The target is a NodB homology domain-containing protein from Sordariomycetes fungi, and the sequence used here may be just one domain of it. The site is a helical surface where arginines and glutamates lie among a few nonpolar side chains. The binder is a nanobody, numbered sequentially along its chain rather than by an antibody scheme. Every structure and binding outcome here is computed, not measured.

Target sequence: MDNLGEAQDVNKGLWPADQPIGSHYSVKEQLPRMLRMLARHNIKGTYFCESWSLSVYPGAVRDLQDQGHEVAWHGYQHESWGGLSAEDERANFDKSFEAARQSELGVKQGITILPFEWKTVDAFYYMEKFSAIRQSHGETAAPLSPSDFESYLLAKIDEVIASRGYISILFHPFLQTSEEKLAVMETILGRLSRDPTIWCAPCGEVASWVATHPSAFA

Starting nanobody: QVQLVESGGGLVQPGGSLRLSCAASGSLSDILKVGWYRQAPGEQRESVASMLSSGEIFYADSVKGRFTISRDNAKNTVALQMNSLKPEDTAVYYCHARVIRRGRTVDYWGQGTQVTVSS

Co-folded model of the target and the binder:
């Protein structure tokens, strides 16, 4: 799970002045729905967020941790990026995410690498701004459907089971806004939880295992 | 295999009520989603109401506040209470269930039941 809450909108001056901080729908509405889905399927995940958002939502952090989820930080509201503009800090974050995506699973120079694939990320399908990345992966420039995402994920899971491989799957709470999108997540969690040969774990737990089993991924 | 059978359709006056029921002929295990869809002549099938296994319930905007989905797990039944019916609600209504079978998604559809709201 990856969520920004108000942090980006506040930094860009886009947050309405009359709306209270700590009221963002992605944290107040969508995250609780996703946590119920994870609990229903007994799956533990990793929640990535800005450190500023954790200060605003201490109750959400406690709920995540009490349910056995990992909480991970991207940074605090941009101060950690050496005086870069909000747009430049976002671009640097996106570059770091892309570098991790292109890396191989394993340990390099004492760093455990858990790569991401764009086609297992909901934002790749649903967000207009990913048009160029979609085209570089052989898709249309226009956003793709929730059913396209579901079909790809189910096929990819089958492939990973057959190869005894690794997959990362990323959902953004702020994108989980419709029945059809939430049904994709429900279906994928159902698929993962009903196969005893699949190990589902938070990123930190998987990274710890990989760090102690460097030759298992040959 | 599971067969879904709808009942409770028919002709009703505008402002009236109907209760649709959907029964499964077998055990529905590992249910991810149950719901009701409808299709009017010349139109695409549309979601009316659904319930995810996590407990999340959704309604189409056109039926919100008028229709209520419910499920009885002990009886393997799904119901749609339809109140304040309008001529625009005239359609064939389909029961739907999505399940996991041997690690794969399977969709079951009923044959449909006609609902006609006639002034």
């Amino acid at each position: 799970m990856d969520n920004l809450g108000e942090a980006q909108d506040v930094n860009k001056g886009l947050w309405p002045a009359d709306q209270p901080i700590g009221s963002h729908y992605s944290v107040k509405e969508q995250l609780p729905r996703m946590l119920r889905m994870l609990a229903r399927h007994n799956i533990k995940g990793t929640y990535f967020c800005e450190s500023w958002s954790l200060s605003v939502y201490p109750g959400a952090v406690r709920d995540l941790q009490d349910q056995g989820h990992e909480v991970a930080w991207h940074g605090y509201q941009h101060e950690s990026w050496g005086g870069l503009s909000a747009e430049d800090e976002r671009a640097n974050f996106d570059k770091s995410f892309e570098a991790a995506r292109q890396s191989e699973l394993g340990v390099k120079q004492g760093i455990t690498i858990l790569p991401f694939e764009w086609k297992t990320v909901d934002a790749f399908y649903y967000m207009e701004k990913f048009s160029a990345i979609r085209q570089s992966h052989g898709e249309t420039a226009a956003p793709l459907s929730p059913s396209d995402f579901e079909s790809y994920l189910l096929a990819k899971i089958d492939e990973v089971i057959a190869s005894r491989g690794y997959i990362s799957i990323l959902f953004h709470p702020f994108l989980q806004t419709s029945e059809e999108k939430l049904a994709v997540m429900e279906t994928i969690l159902g698929r993962l939880s009903r196969d005893p040969t699949i190990w589902c774990a938070p990123c930190g737990e998987v990274a710890s295992w990989v760090a102690t089993h460097p030759s298992a991924f040959a | 295999q599971v067969q879904l059978v709808e009942s409770g359709g028919g002709l009703v006056q505008p402002g009236g009520s109907l209760r649709l029921s959907c029964a499964a002929s077998g055990s529905l295990s590992d249910i991810l989603k149950v719901g009701w869809y409808r299709q009017a002549p010349g139109e695409q099938r549309e979601s009316v109401a659904s319930m995810l296994s996590s407990g999340e319930i959704f309604y189409a905007d056109s039926v919100k506040g008028r229709f209520t989905i419910s499920r009885d797990n002990a009886k393997n039944t799904v119901a749609l209470q339809m109140n304040s019916l309008k001529p625009e609600d005239t359609a064939v209504y389909y029961c739907h269930a999505r399940v996991i079978r041997r690690g794969r998604t399977v969709d079951y559809w009923g044959q449909g039941t006609q609902v006609t709201v006639s002034s």

At the start, the nanobody's CDR2 loop rests against target M37, L182 and A183 and hydrogen bonds to target R40, E179 and E186. CDR1 forms salt bridges with target E179 and R194, while CDR3 lies along target T187, G190, R191 and R194. This design is the first running best.

The first design changes S to W at position 50 and L to G at position 52, and predicted binding is far weaker. Binder S50 had hydrogen bonded to target E179, and binder L52 had covered target L182, A183 and E186. The variant has no reliable pose, so one can only infer that tryptophan crowds the interface or glycine leaves a hole.

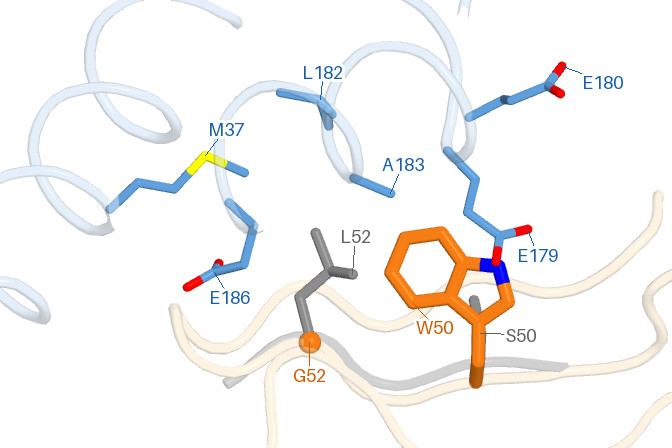
S to W at 50 and L to G at 52, overlaid on the earlier pose near target E179, L182, A183 and E186, with old side chains gray, new ones orange and target residues blue. Each close-up shows one of several predicted models, with close polar atoms joined by dashes; the discussion ignores those that don't recur across predictions.

With S to T at position 54 and G to N at position 103, computed binding hardly moves. Binder T54 touches target R36 and M37 but loses the serine's hydrogen bonds to E186. Binder N103 keeps the backbone bond to target R191 and reaches D195, so gains and losses may cancel.

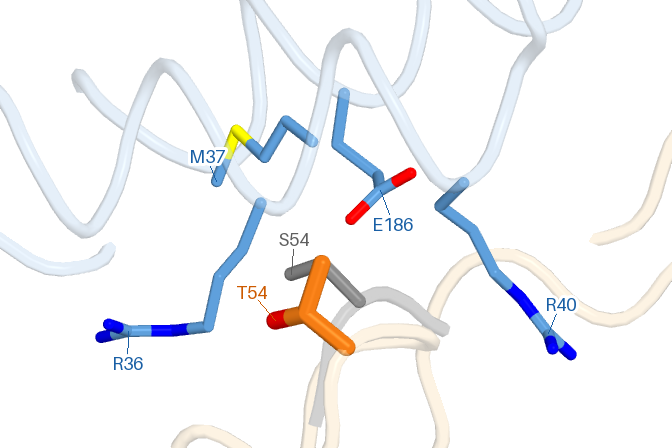
S to T at 54, beside target R36, M37, R40 and E186.

Next come L to V at position 52, F to I at position 58 and T to N at position 105. Computed binding drops steeply, and no pose is trustworthy. Binder L52 and F58 had shared target L182, which shorter, beta-branched side chains may struggle to reach. Binder T105's contact with target T187 could also matter.

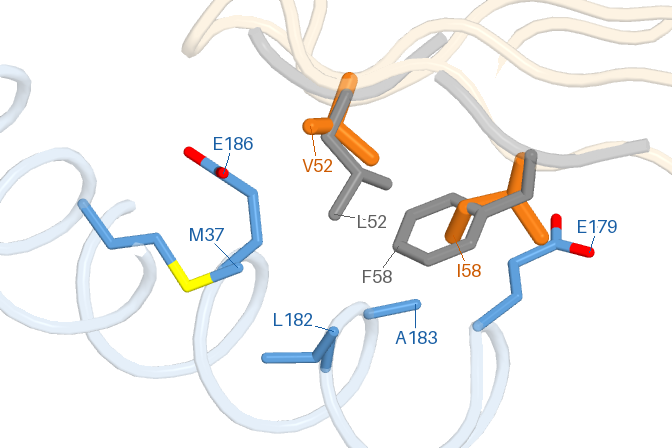
L to V at 52 and F to I at 58, overlaid on the earlier pose near target E179, L182, A183 and E186.

Changing R to Y at position 98 and I to R at position 100 makes predicted binding much weaker, with no dependable pose. Tyrosine cannot replace binder R98's salt bridge to target E150. Binder I100 had lain against target R191 and R194, which would plausibly repel an arginine.

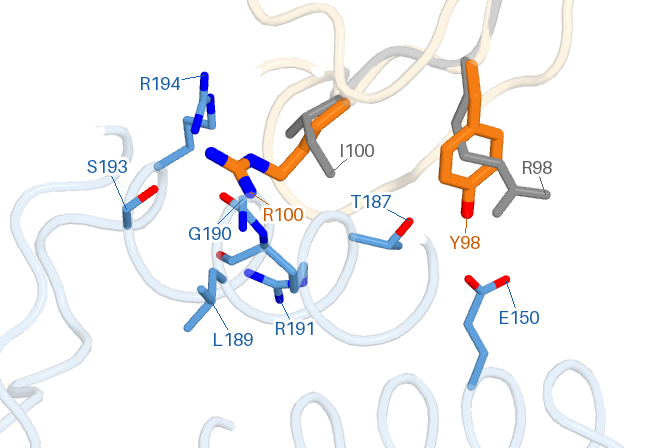
R to Y at 98 and I to R at 100, overlaid on the earlier pose near target E150, R191 and R194.

Another design combines I to L at position 100, R to G at position 102 and V to L at position 106. Predicted binding is stronger, and all three mutations enter the running best. Binder L100 stays against target G190 and R191 but leaves R194, while positions 102 and 106 make no lasting contact before or after. Binder D30 trades its salt bridge to target R194 for a backbone hydrogen bond. These contacts do not clearly explain the gain, though shedding a positive charge may help near so many arginines.

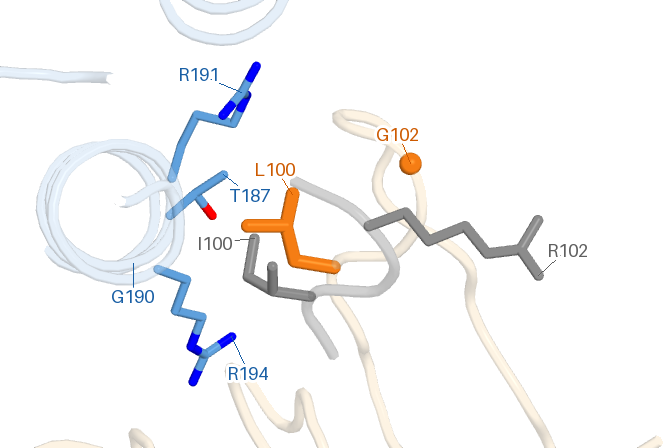
I to L at 100 and R to G at 102, with target T187, G190, R191 and R194.

After K to R at position 33 and E to L at position 56, computed binding goes up, and both are carried forward. Binder R33 keeps the salt bridge to target E179 and now also lies against it. Binder L56 gives up the glutamate's salt bridges to target R33 and R36, instead nestling against both and M37. Arginine has a nonpolar stem, so a leucine can suit it, though either mutation could account for the gain.

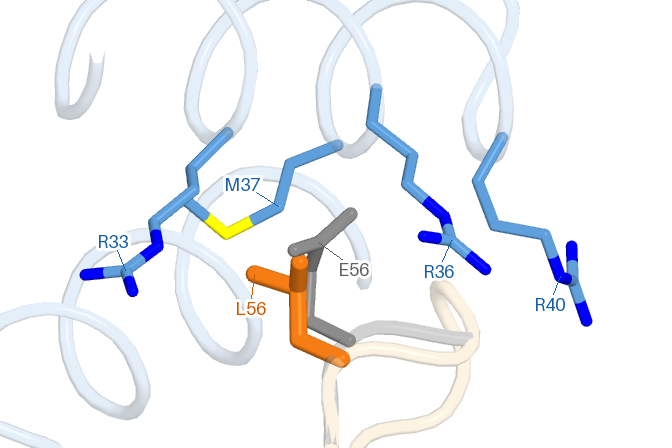
E to L at 56, among target R33, R36, M37 and R40.

L to E at position 32, R to N at position 33 and S to N at position 50 together send computed binding far down. The pose is uncertain. A charge replaces the binder leucine that touched target T187, and both of the binder's polar links to target E179 are altered, with the salt bridge no longer possible.

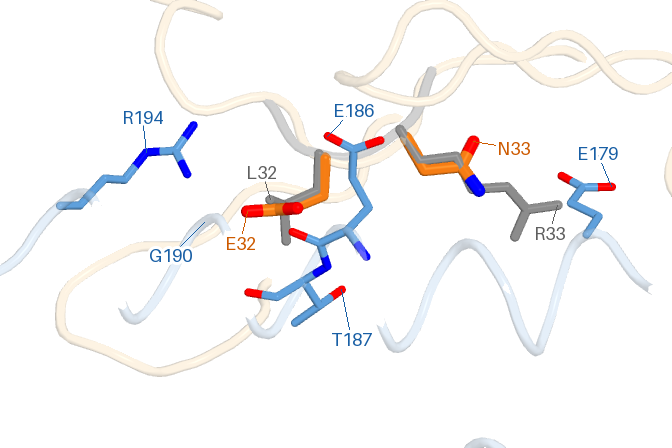
L to E at 32 and R to N at 33, overlaid on the earlier pose near target E179, E186 and T187.

For L to G at position 32 with F to K at position 58, predicted binding is much weaker. No credible pose emerges. Glycine has no side chain to offer target T187, and lysine, although it might pair with target E179, probably covers L182 less well than the ring did.

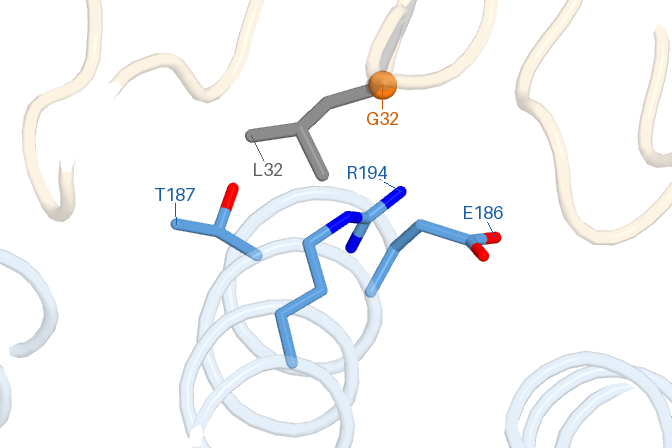
L to G at 32, overlaid on the earlier pose near target E186, T187 and R194.

Mutating S to D at position 29 and F to Y at position 58 weakens predicted binding. Binder D29 loses the serine's faint contact with target R194. Binder Y58 gains a hydrogen bond to target E186, but the pose shifts, and binder L32 and R33 lose target T187 and E179, respectively. The new bond seems not to repay those losses.

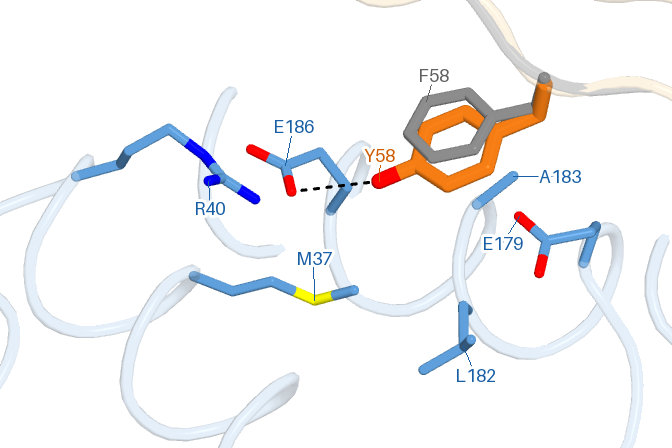
F to Y at 58, with the old binder overlaid on the new pose near target E179, L182, A183 and E186.

With I to A at position 31 and S to A at position 53, predicted binding is stronger, and this becomes the running best. Binder I31 had only grazed target R194, and the alanine has no lasting contact. Binder A53 keeps the backbone bond to target R40 and rests against E186 instead of hydrogen bonding to it. Binder D30 regains a backbone bond to target R194 that had lapsed. The serine's hydroxyl is apparently dispensable, but neither mutation can be credited alone.

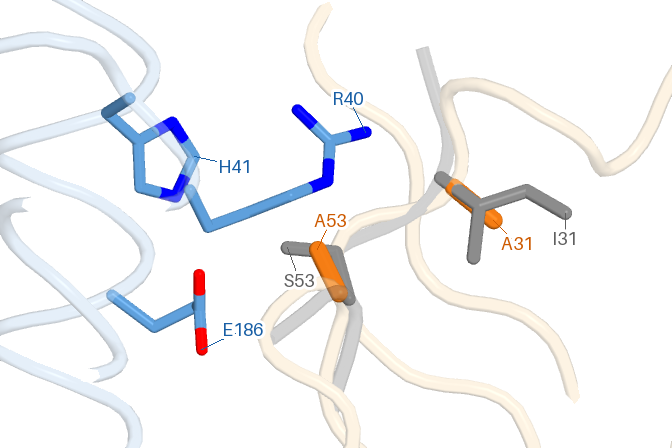
S to A at 53 and I to A at 31, with target R40, H41 and E186.

Pairing F to Y at position 58 with T to S at position 105 brings computed binding down. Binder position 105 skims target E150, L154 and T187 either way, whereas Y58 keeps target E179 but loses L182. Both designs with this tyrosine fare worse, suggesting that its hydroxyl is unwelcome.

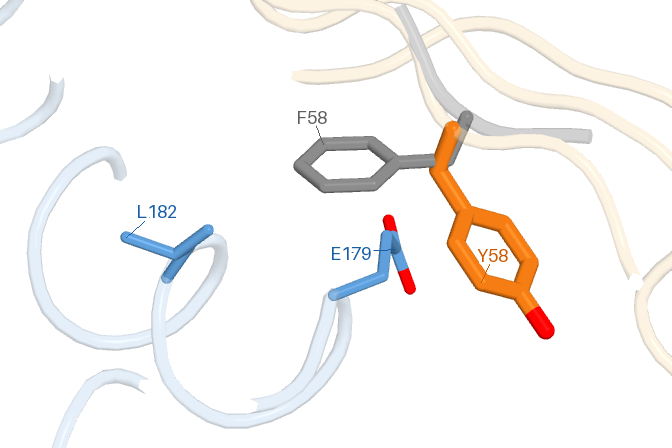
F to Y at 58, beside target E179 and L182.

S to W at position 54 and F to I at position 58 lower computed binding sharply. Binder W54 leaves target R36 and M37 to spread across H41, T187, G190 and R194, and I58 loses target L182. In the shifted pose, binder R33 and S50 no longer bond to target E179. The tryptophan probably cannot fit where the serine sat.

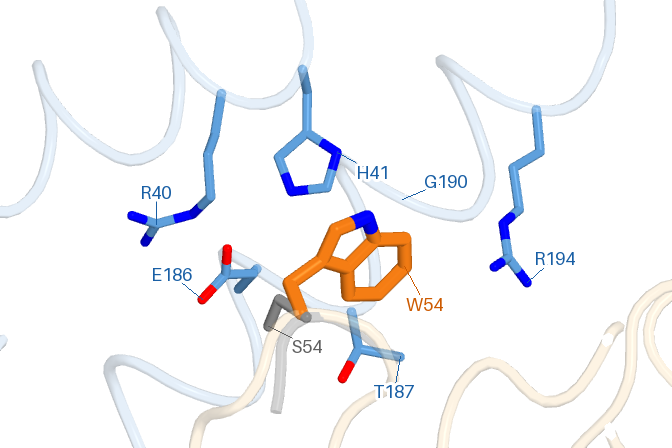
S to W at 54, with the old binder overlaid on the new pose near target R40, H41, E186, T187 and R194.

L to T at position 32 and A to Y at position 53 leave predicted binding about the same, so neither is kept. Binder T32 only brushes target T187, while Y53 lies against target R40, H41 and E186. Position 53 evidently has room for a ring, whose contacts may offset those lost.

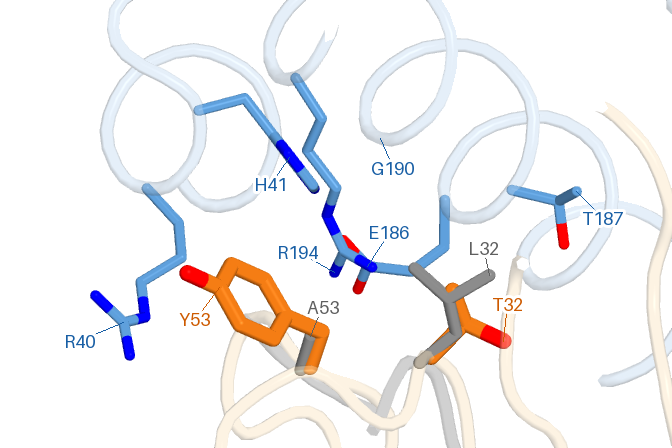
L to T at 32 and A to Y at 53, near target R40, H41, E186 and T187.

When R to K at position 33 joins S to Q at position 54, predicted binding is far weaker and the pose unresolved. Lysine bridged to target E179 in earlier designs, so suspicion falls more on glutamine. It may be too long for the serine's niche among target R36, M37, R40 and E186.

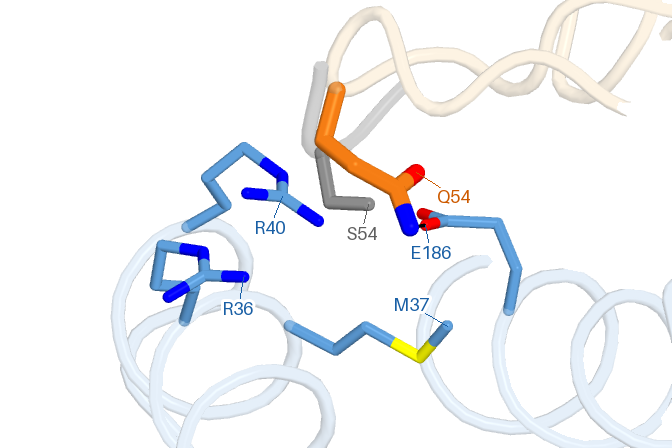
S to Q at 54, overlaid on the earlier pose near target R36, M37, R40 and E186.

Computed binding holds roughly level with L to I at position 32 and S to A at position 54, and the running best stands. Binder I32 keeps target T187 and adds E186. Binder A54 loses the side-chain bond to target E186 but retains the backbone bonds to R36 and E186. Small size seems to matter more here than the hydroxyl.

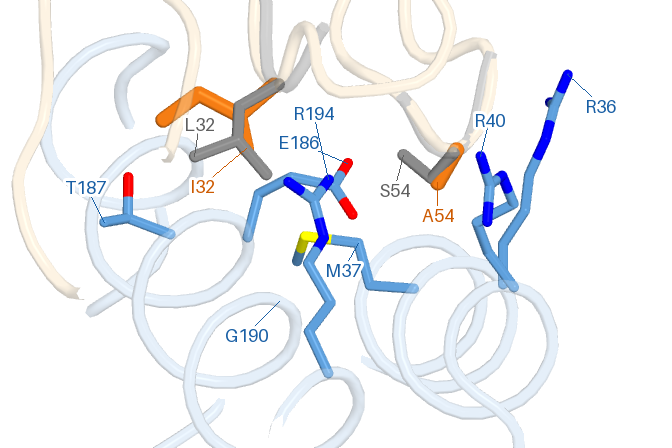
L to I at 32 and S to A at 54, near target R36, M37, R40, E186 and T187.

With L to F at position 32 and R to L at position 98, computed binding falls a long way. The nanobody adopts a different pose, with F32 reaching beyond target T187 to R191 and R194, and L98 touching target L154. Binder R98 had by now only slight contact with target E150, so ring bulk may be to blame, although lost charge could contribute.

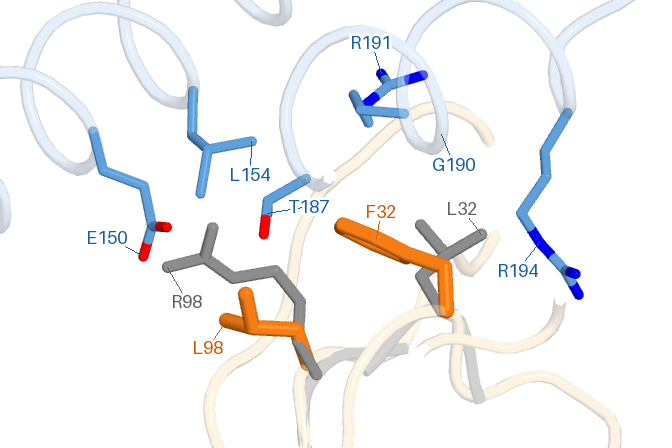
L to F at 32 and R to L at 98, with the old binder overlaid on the new pose near target E150, L154, T187, R191 and R194.

S to R at position 50, S to D at position 54 and G to Q at position 103 yield much weaker predicted binding. No pose can be relied on. Arginine may be too large for binder S50's place by target E179, and aspartate would put a negative charge beside target E186. Binder G103 had hardly touched the target.

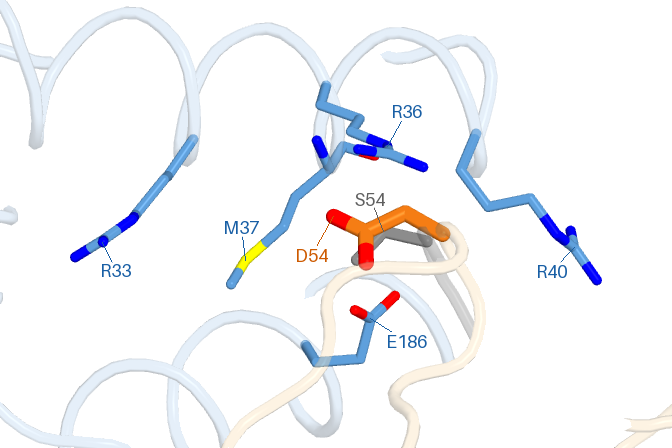
S to D at 54, overlaid on the earlier pose near target R36, M37, R40 and E186.

The best design overall is the one that introduced alanines at positions 31 and 53, and it also carries R33, L56, L100, G102 and L106. Its modelled interface is confident, and its predicted binding is far stronger than the starting design's.

Best nanobody: QVQLVESGGGLVQPGGSLRLSCAASGSLSDALRVGWYRQAPGEQRESVASMLASGLIFYADSVKGRFTISRDNAKNTVALQMNSLKPEDTAVYYCHARVLRGGRTLDYWGQGTQVTVSS

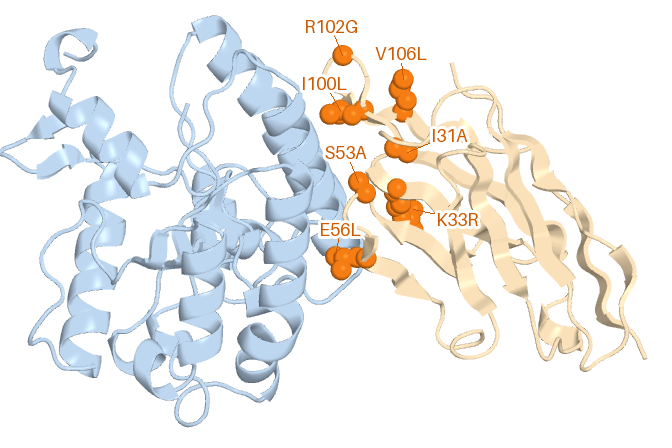
The final complex, with the target pale blue, the binder pale orange and side chains that differ from the start as orange spheres.

For this target, the predictions favor an interface centered on CDR2. They favor binder L52 and F58 over target L182, leucine at 56 against target M37 and the neighboring arginines, and a small, uncharged residue at 54, with serine or alanine preserving backbone bonds to target R36 and E186. Position 53 accepts alanine or tyrosine. Target E179 is best served by binder R33 and S50, target T187 by a medium-sized, uncharged residue at 32, and target R191 by leucine at 100.

The predictions disfavor enlarging position 50, shrinking 52, replacing F58 or R98, putting bulk or charge at 32 or 54, and placing arginine at 100. Because these mutations were tried in combinations, each individual preference remains an inference.